Interviewer: The target is a Sel1 repeat family protein from Pseudomonadota: MSLVSDTESENNEIKKAIDIVSQAFSDKDYGTALTLLKPLADLGIGEALGMLGLAYKTGSGVEPDGIKAVELLQKAVELGDVLAARNLALLYQFGMSNVEQNSEASKKYHQIAQKMGAKYGEFD

The starting nanobody, numbered sequentially, is: QVQLVESGGGLVQAGGSLKVSCAASGRSIGDLFVAWFRQAPGKEREFVSGILSRRLRFYADSVKGRFTISRDNTKNTVSLQMDSLKPEDTAVYYCAADDLEDSSRSSSGAFDYWGQGTQVTVSS

The two are predicted to dock like this:
Amino acid sequence: MSLVSDTESENNEIKKAIDIVSQAFSDKDYGTALTLLKPLADLGIGEALGMLGLAYKTGSGVEPDGIKAVELLQKAVELGDVLAARNLALLYQFGMSNVEQNSEASKKYHQIAQKMGAKYGEFD
Amino acid sequence: QVQLVESGGGLVQAGGSLKVSCAASGRSIGDLFVAWFRQAPGKEREFVSGILSRRLRFYADSVKGRFTISRDNTKNTVSLQMDSLKPEDTAVYYCAADDLEDSSRSSSGAFDYWGQGTQVTVSS
């Protein structure tokens, strides 16, 4: 039987909600995914902001919107979300209809993602 | 093993109210992420509302402000109070749950456990 603190219990609940959002996106159940995701993003959960930004980048359940994707992904990066930094690097590498390609920004976010990944020991 | 049983469905006039309840057995309701889904004939099942904690409650846009989800740990139930009902709320309402302590994924979606459903019919 593991001991669970209040902080660990709260993190576990948020982690489970994020896992459910991920599964709903994988199942293309965008109603469930976005209904759960938006309140989590409003609470300032970095991973939730990153997932919402990715949804706007890829048009998953929403109309694609590069400006919205950049805004949400940048907030997620500020909150420590490594995947958001990687997605920003990709977004700037290829551009979107309303966000021009930008090799300097792409390199910047790639380097940010590498530093964040190195901090947590996830390398290749 | 978790078993979920819905109750409280029925026929109600438009503008009326109805409360559906979901009783859990096999696990404490406090260890579960419990949600309500609904399915109208010929339509796909859709997420209606969910509860993770007193402060983390989720509502689809179509029901926000009209439906209230609550949890009673003493009775081991989750309830959905439905006010200002409209004919488009007519559906079978299903209780679904996912285990907050178990990171396993359901092979059939984001939620592992499902009740049999309760019919809600709103007449004009």
């Amino acid at each position: 039987m593991s001991l669970v603190s209040d902080t660990e219990s709260e993190n576990n609940e948020i982690k489970k909600a994020i896992d459910i959002v991920s599964q709903a996106f994988s199942d293309k159940d965008y109603g469930t995914a976005l209904t759960l995701l938006k309140p989590l993003a409003d609470l300032g959960i970095g991973e939730a902001l990153g997932m919402l930004g990715l949804a706007y980048k890829t048009g998953s359940g929403v109309e694609p919107d590069g400006i919205k994707a950049v805004e949400l992904l940048q907030k997620a990066v500020e909150l420590g979300d490594v995947l958001a930094a990687r997605n920003l690097a990709l977004l700037y590498q290829f551009g979107m209809s309303n966000v021009e390609q930008n090799s300097e920004a792409s390199k910047k976010y790639h380097q940010i993602a590498q530093k964040m990944g190195a901090k947590y020991g996830e390398f290749d | 093993q978790v078993q979920l049983v819905e109750s409280g469905g029925g026929l109600v006039q438009a503008g009326g109210s109805l409360k559906v309840s979901c009783a859990a057995s096999g696990r404490s309701i406090g260890d579960l992420f419990v949600a309500w889904f609904r399915q109208a004939p010929g339509k796909e099942r859709e997420f209606v509302s969910g509860i993770l904690s007193r402060r983390l409650r989720f509502y689809a846009d179509s029901v926000k402000g009209r439906f209230t989800i609550s949890r009673d740990n003493t009775k081991n139930t989750v309830s959905l109070q439905m006010d200002s009902l409209k004919p488009e709320d007519t559906a079978v309402y299903y209780c679904a749950a996912d285990d907050l302590e178990d990171s396993s994924r359901s092979s059939s979606g984001a939620f592992d456990y499902w009740g049999q459903g309760t019919q809600v019919t709103v007449s004009s």

Designer: Every structure and binding effect here is predicted, not measured.

Interviewer: The first candidate is F33R+L52S+F58D+D99P. F33 lies against target I20 and L36, L52 against target E13, and F58 against target L36 and P39. D99 has a backbone hydrogen bond with target K16.

Designer: Predicted affinity is far lower, and no reliable pose emerges. Putting charges on a hydrophobic patch is a likely cause, though four simultaneous substitutions obscure the blame.

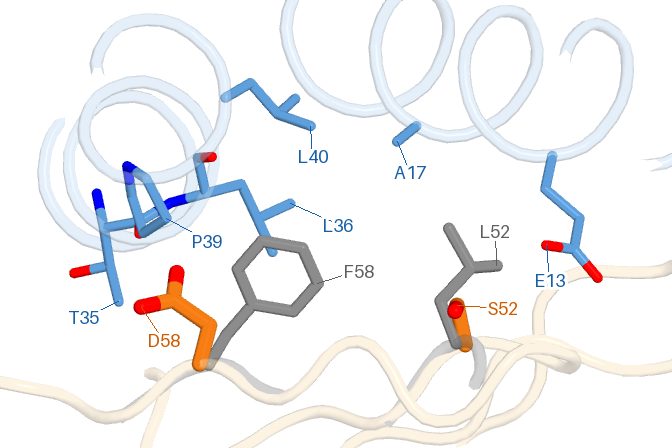
F58D and L52S, overlaid on the parent's pose near target E13, L36 and P39, with old side chains gray, new ones orange and target residues blue. Each close-up shows one of several predicted models, with close polar atoms joined by dashes; the text goes by what most predictions agree on, which may be fewer bonds.

Interviewer: What about F111Y alone? This CDR3 phenylalanine rests on target I20.

Designer: It is a much poorer predicted binder, with no dependable placement. Only a hydroxyl is added, so the site probably lacks room or a hydrogen-bond partner for it.

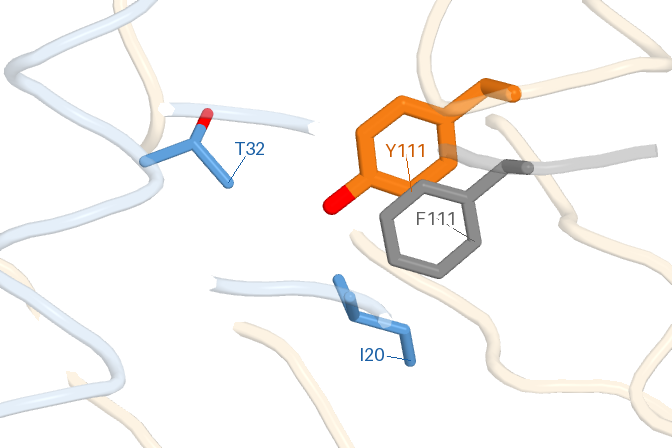
F111Y beside target I20 and T32.

Interviewer: Next is F58Y+L100W+S103D+G109D. F58 covers target L36 and P39, and L100 meets target E13 and K16. S103 has no stable contact, while G109 grazes target Q23 and D27.

Designer: Predicted affinity falls steeply, and the pose is uncertain. Tryptophan may be too bulky, or the aspartate at 109 may repel target D27.

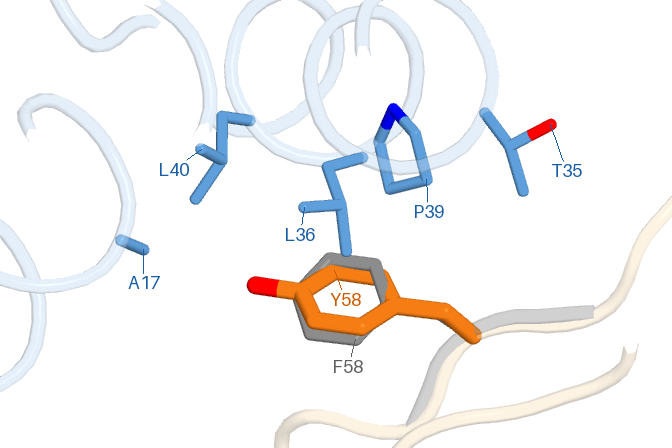
F58Y, overlaid on the parent's pose, near target L36 and P39.

Interviewer: And F33D+F58L+L100I+A110E? The phenylalanines share target L36, L100 touches target E13 and K16, and A110 sits against target Q23.

Designer: This is a far poorer predicted binder, lacking a trustworthy pose. Losing both rings plausibly strips the hydrophobic center, but no substitution is isolated.

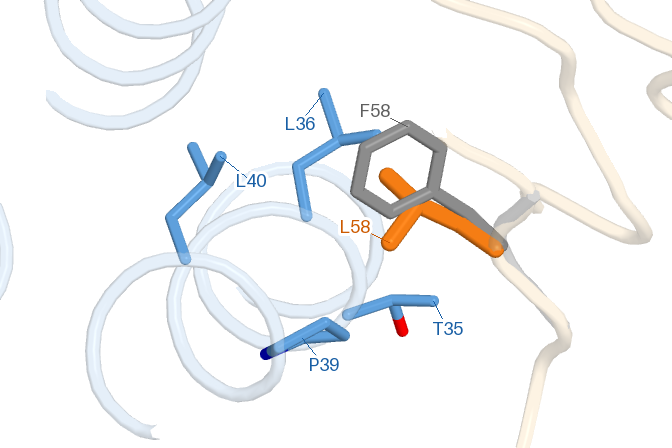
F58L, overlaid on the parent's pose, near target L36 and P39.

Interviewer: What does A110L do, at that CDR3 contact with target Q23?

Designer: Predicted affinity is higher, and this becomes the parent. Leucine keeps target Q23 and also reaches target A24 and T32, apparently filling space that alanine leaves empty. Binder R105 also loses its like-charge proximity to target K16 in this model.

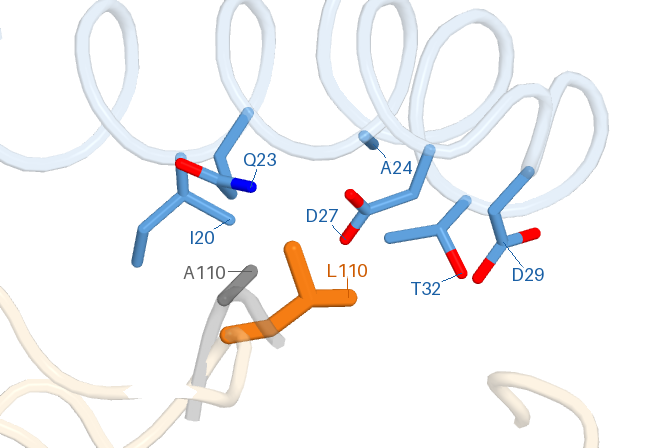
A110L among target Q23, A24 and T32.

Interviewer: Now D98T. This CDR3 aspartate leans on target K16 and forms a salt bridge with it.

Designer: Predicted affinity is essentially unchanged, so the parent stays. Threonine only brushes target K16 and I20. The salt bridge seems dispensable here, perhaps because pairing charges barely repays the cost of removing their water.

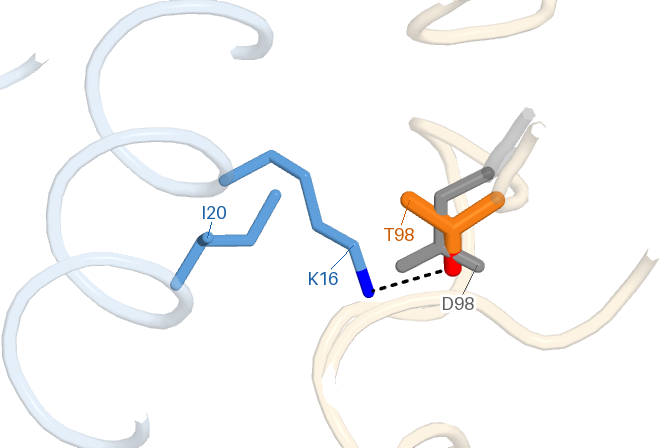
D98T near target K16 and I20.

Interviewer: Consider R55K+L56Y+L100H+L110M. R55 has no lasting contact, and L56 touches target L43. L100 meets target E13 and K16, while L110 contacts target Q23, A24 and T32.

Designer: The candidate is a much poorer predicted binder, without a convincing pose. Three packing leucines change shape or polarity together, and any could be responsible.

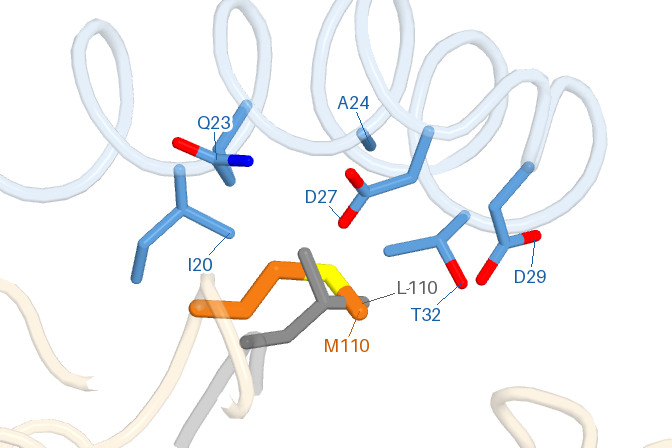
L110M near target Q23, A24 and T32.

Interviewer: How about S53R+R54K+D99E+L100I? In CDR2, S53 grazes target E13 and R54 has no regular partner. In CDR3, D99 brushes target K16, and L100 lies against target E13 and K16.

Designer: It is a better predicted binder, and all four carry forward. R53 hydrogen-bonds to target S9, K54 forms a salt bridge with target D6, and both make backbone hydrogen bonds with target E13. E99 makes one with target K16. I100 rests on target N12 and E13, and binder E101 gains a hydrogen bond to that asparagine. The loops seem to engage this stretch more fully, although the credit cannot be divided.

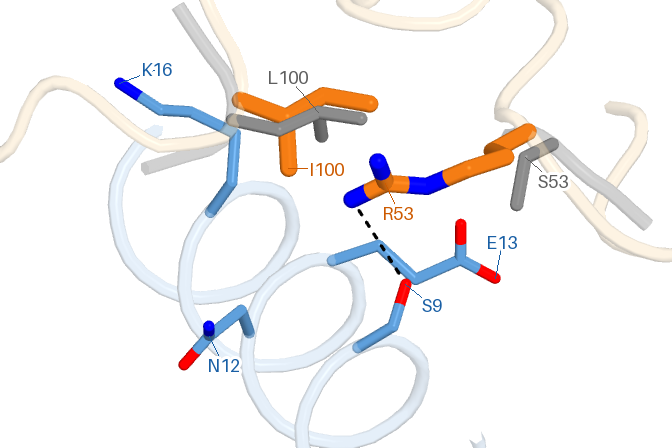
L100I and S53R beside target S9, N12, E13 and K16.

Interviewer: Then comes F33I+R57P+Y59K+D98T. F33 now contacts target K16, A17, I20 and L36. R57 skims target P39, Y59 skims target T35, and D98 pairs with target K16.

Designer: Much lower predicted affinity, and no credible pose. D98T alone was tolerated earlier, so suspicion falls more on the lost ring at 33 or the CDR2 changes, where proline could distort the backbone.

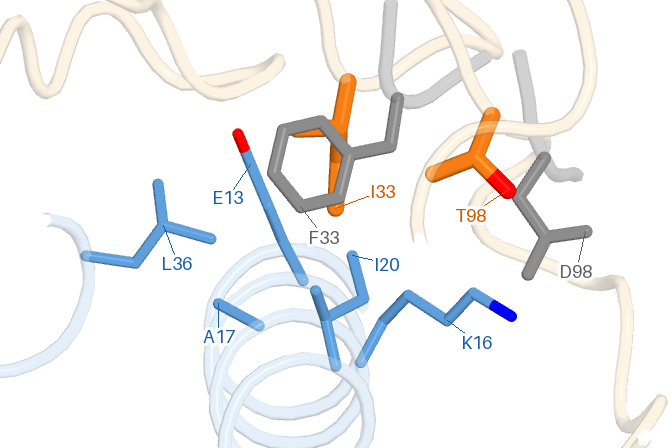
F33I and D98T near target K16, A17, I20 and L36.

Interviewer: What of R53S+E101L? R53 hydrogen-bonds with target S9 and E13, and E101 both touches and hydrogen-bonds to target N12.

Designer: Predicted affinity is higher, making this the parent. S53 only grazes target E13, and L101 lies against target N12. Binder K54 loses its bonds to target D6 and E13, and F33 loses target A17. These losses don't explain the gain, though they suggest those polar bonds are not essential. Removing a glutamate near an acidic stretch of the target may help.

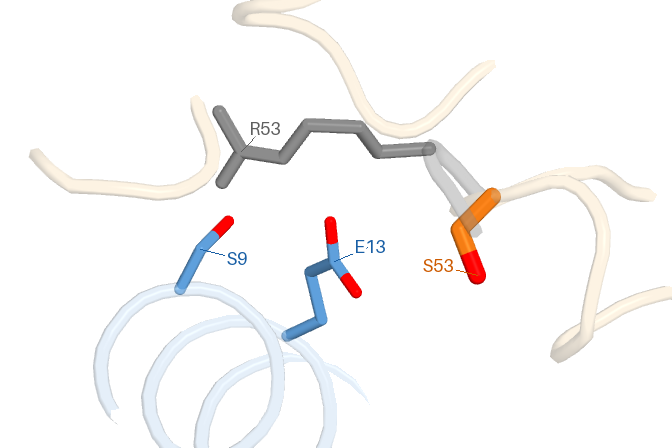
R53S near target S9 and E13.

Interviewer: Take F33I+S53H+I100Q+S108L. F33 contacts target K16, I20 and L36, and S53 brushes target E13. I100 sits on target N12 and E13, while S108 has no consistent partner.

Designer: That makes a far poorer predicted binder whose placement is unresolved. Shrinking 33 and making 100 polar could each weaken the packing.

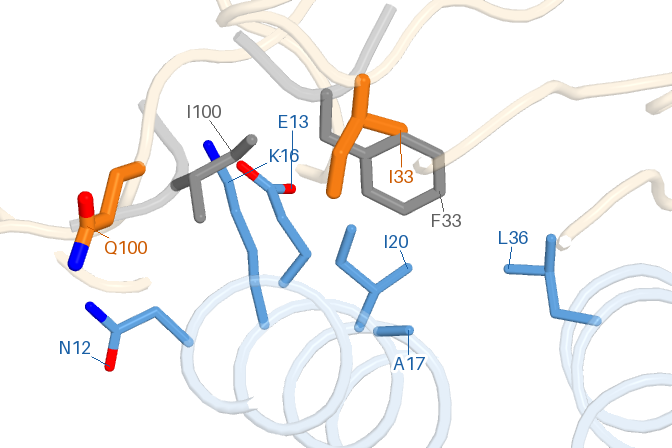
F33I and I100Q near target N12, E13, I20 and L36.

Interviewer: And I100N by itself, at the contact with target N12 and E13?

Designer: Predicted affinity is much lower. Asparagine loses both contacts and merely skims target K16. Binder L101 also loses target N12, and F33 loses target K16. Isoleucine probably braces the loop against the helix: even polar target residues have carbon surfaces that a hydrophobic side chain can cover.

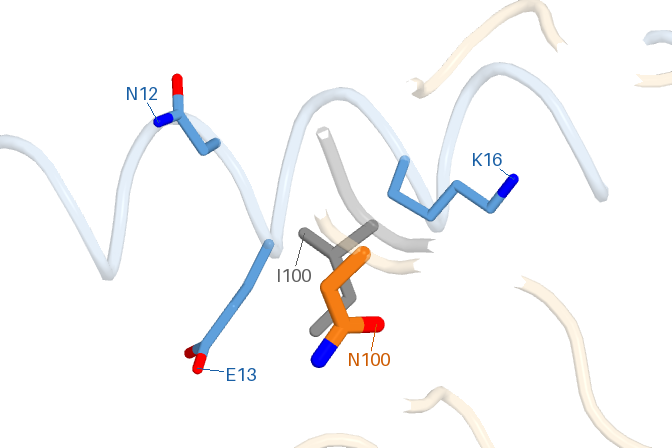
I100N near target N12, E13 and K16.

Interviewer: Next, F33D+S53G+L101D+S108E. F33 lies on target K16, I20 and L36, S53 grazes target E13, and L101 touches target N12. S108 makes no stable contact.

Designer: It is a much poorer predicted binder, with no reliable pose. Three new negative charges approach an acidic target, and one replaces a central ring, so repulsion and lost packing are both plausible.

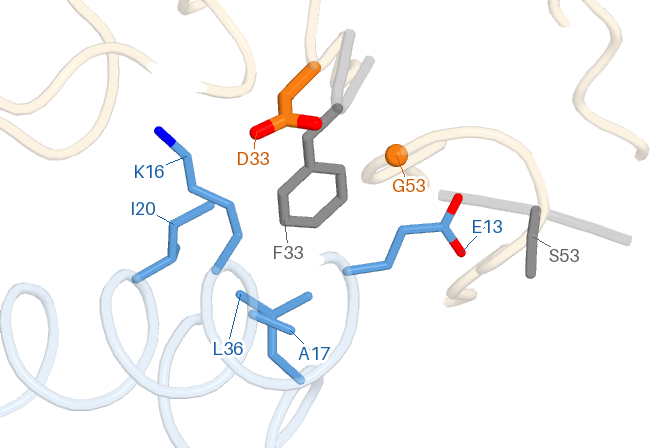
F33D and S53G near target E13, I20 and L36.

Interviewer: What happens with L52I+K54P+D102N+S108N? L52 contacts target E13 and A17, D102 brushes target K16, and neither K54 nor S108 has a lasting partner.

Designer: Predicted affinity is about level, and the parent is kept. I52 meets target E13 and K16, N102 gains a backbone hydrogen bond with that lysine, and binder F33 loses contact with it. P54 and N108 remain unengaged. Modest exchanges around target K16 may cancel out.

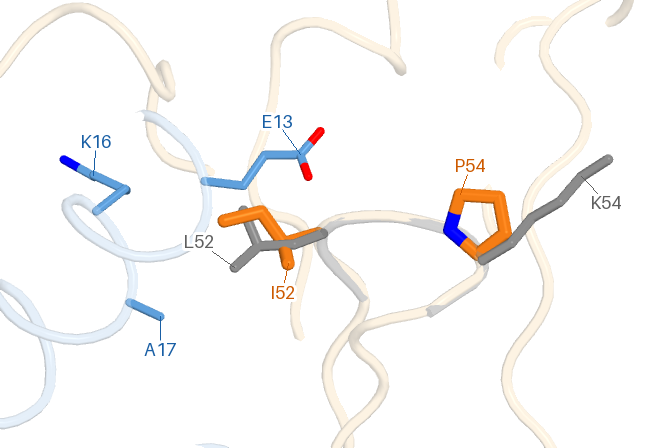
L52I and K54P near target E13, K16 and A17.

Interviewer: And I100N+R105L? I100 rests on target N12 and E13, and in this parent R105 sits near the similarly charged target K16.

Designer: Predicted affinity drops sharply, leaving the pose in doubt. I100N alone is already damaging, and any relief of repulsion fails to rescue it. The value of R105L itself remains unknown.

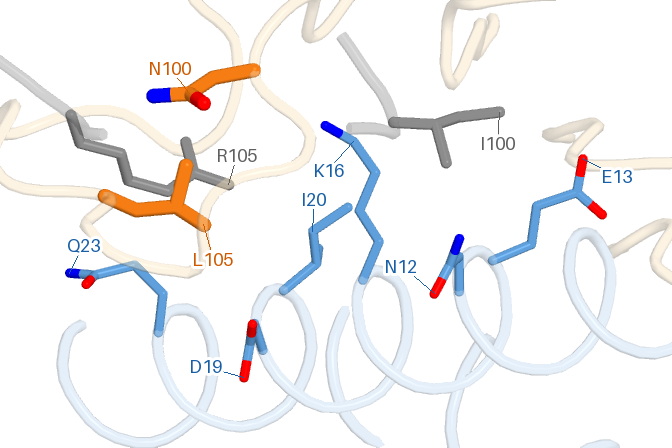
R105L and I100N near target N12, E13 and K16.

Interviewer: Consider F33L+D98P. F33 touches target K16, I20 and L36, and D98 makes its salt bridge with target K16.

Designer: The pair gives a far poorer predicted binder and no dependable pose. Leucine may not replace the ring's broad face. Since threonine was tolerated at 98, any harm from proline there more likely reflects backbone restriction than lost charge.

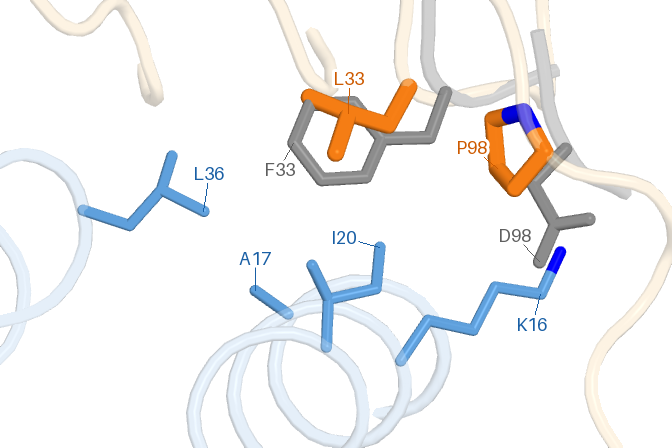
F33L and D98P near target K16, I20 and L36.

Interviewer: What about F33Y+S53D? F33 has those same three contacts, and S53 lightly touches target E13.

Designer: Predicted affinity is far lower, again without a trustworthy pose. The ring remains, but its hydroxyl may be buried without a partner, or D53 may repel target E13.

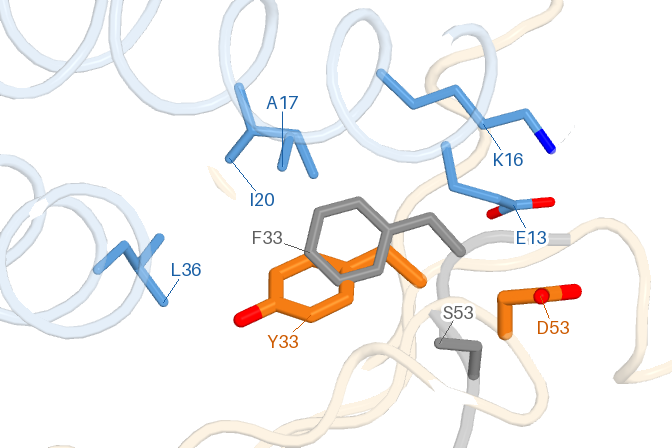
F33Y and S53D near target E13, I20 and L36.

Interviewer: Which design is best overall?

Designer: The one reached with R53S+E101L. It differs from the start by R54K+D99E+L100I+E101L+A110L and is a far better predicted binder, with a confidently modelled interface: QVQLVESGGGLVQAGGSLKVSCAASGRSIGDLFVAWFRQAPGKEREFVSGILSKRLRFYADSVKGRFTISRDNTKNTVSLQMDSLKPEDTAVYYCAADEILDSSRSSSGLFDYWGQGTQVTVSS

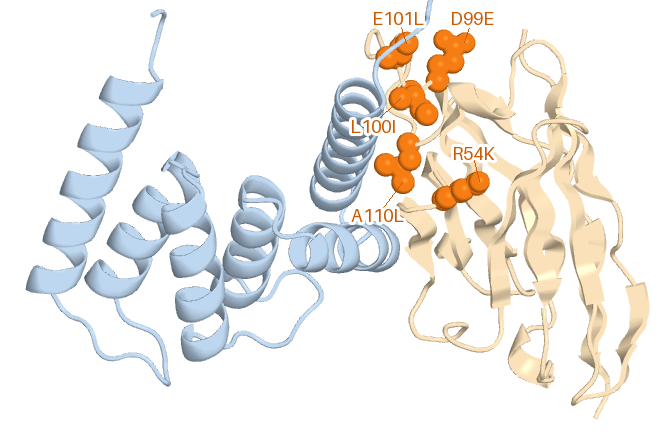
The whole final complex, target pale blue and binder pale orange, with side chains that differ from the start as orange spheres.

Interviewer: So what does this target want from a binder?

Designer: The predictions favor hydrophobic cover for its helices. Binder F33, F47 and F58 converge on target L36, with F33 also covering target I20. Every candidate altering 33 or 58 has much lower predicted affinity, though always with other substitutions, and 47 is never varied.

Around that center, they favor aliphatic side chains: leucine at 110 against target Q23, A24 and T32, isoleucine at 100 against target N12 and E13, and leucine or isoleucine at 52. Leucine at 101 accompanies a gain but is never isolated.

Polar contacts look more negotiable. Binder D98 and E99 engage target K16, and R55 pairs with target E10, yet the salt bridge at 98 can go with little predicted effect.

The clearest things to avoid are asparagine at 100 and tyrosine in place of F111, each sharply lowering predicted affinity on its own. Less certainly, the predictions discourage charges on the hydrophobic center and extra acids near target E13 or D27.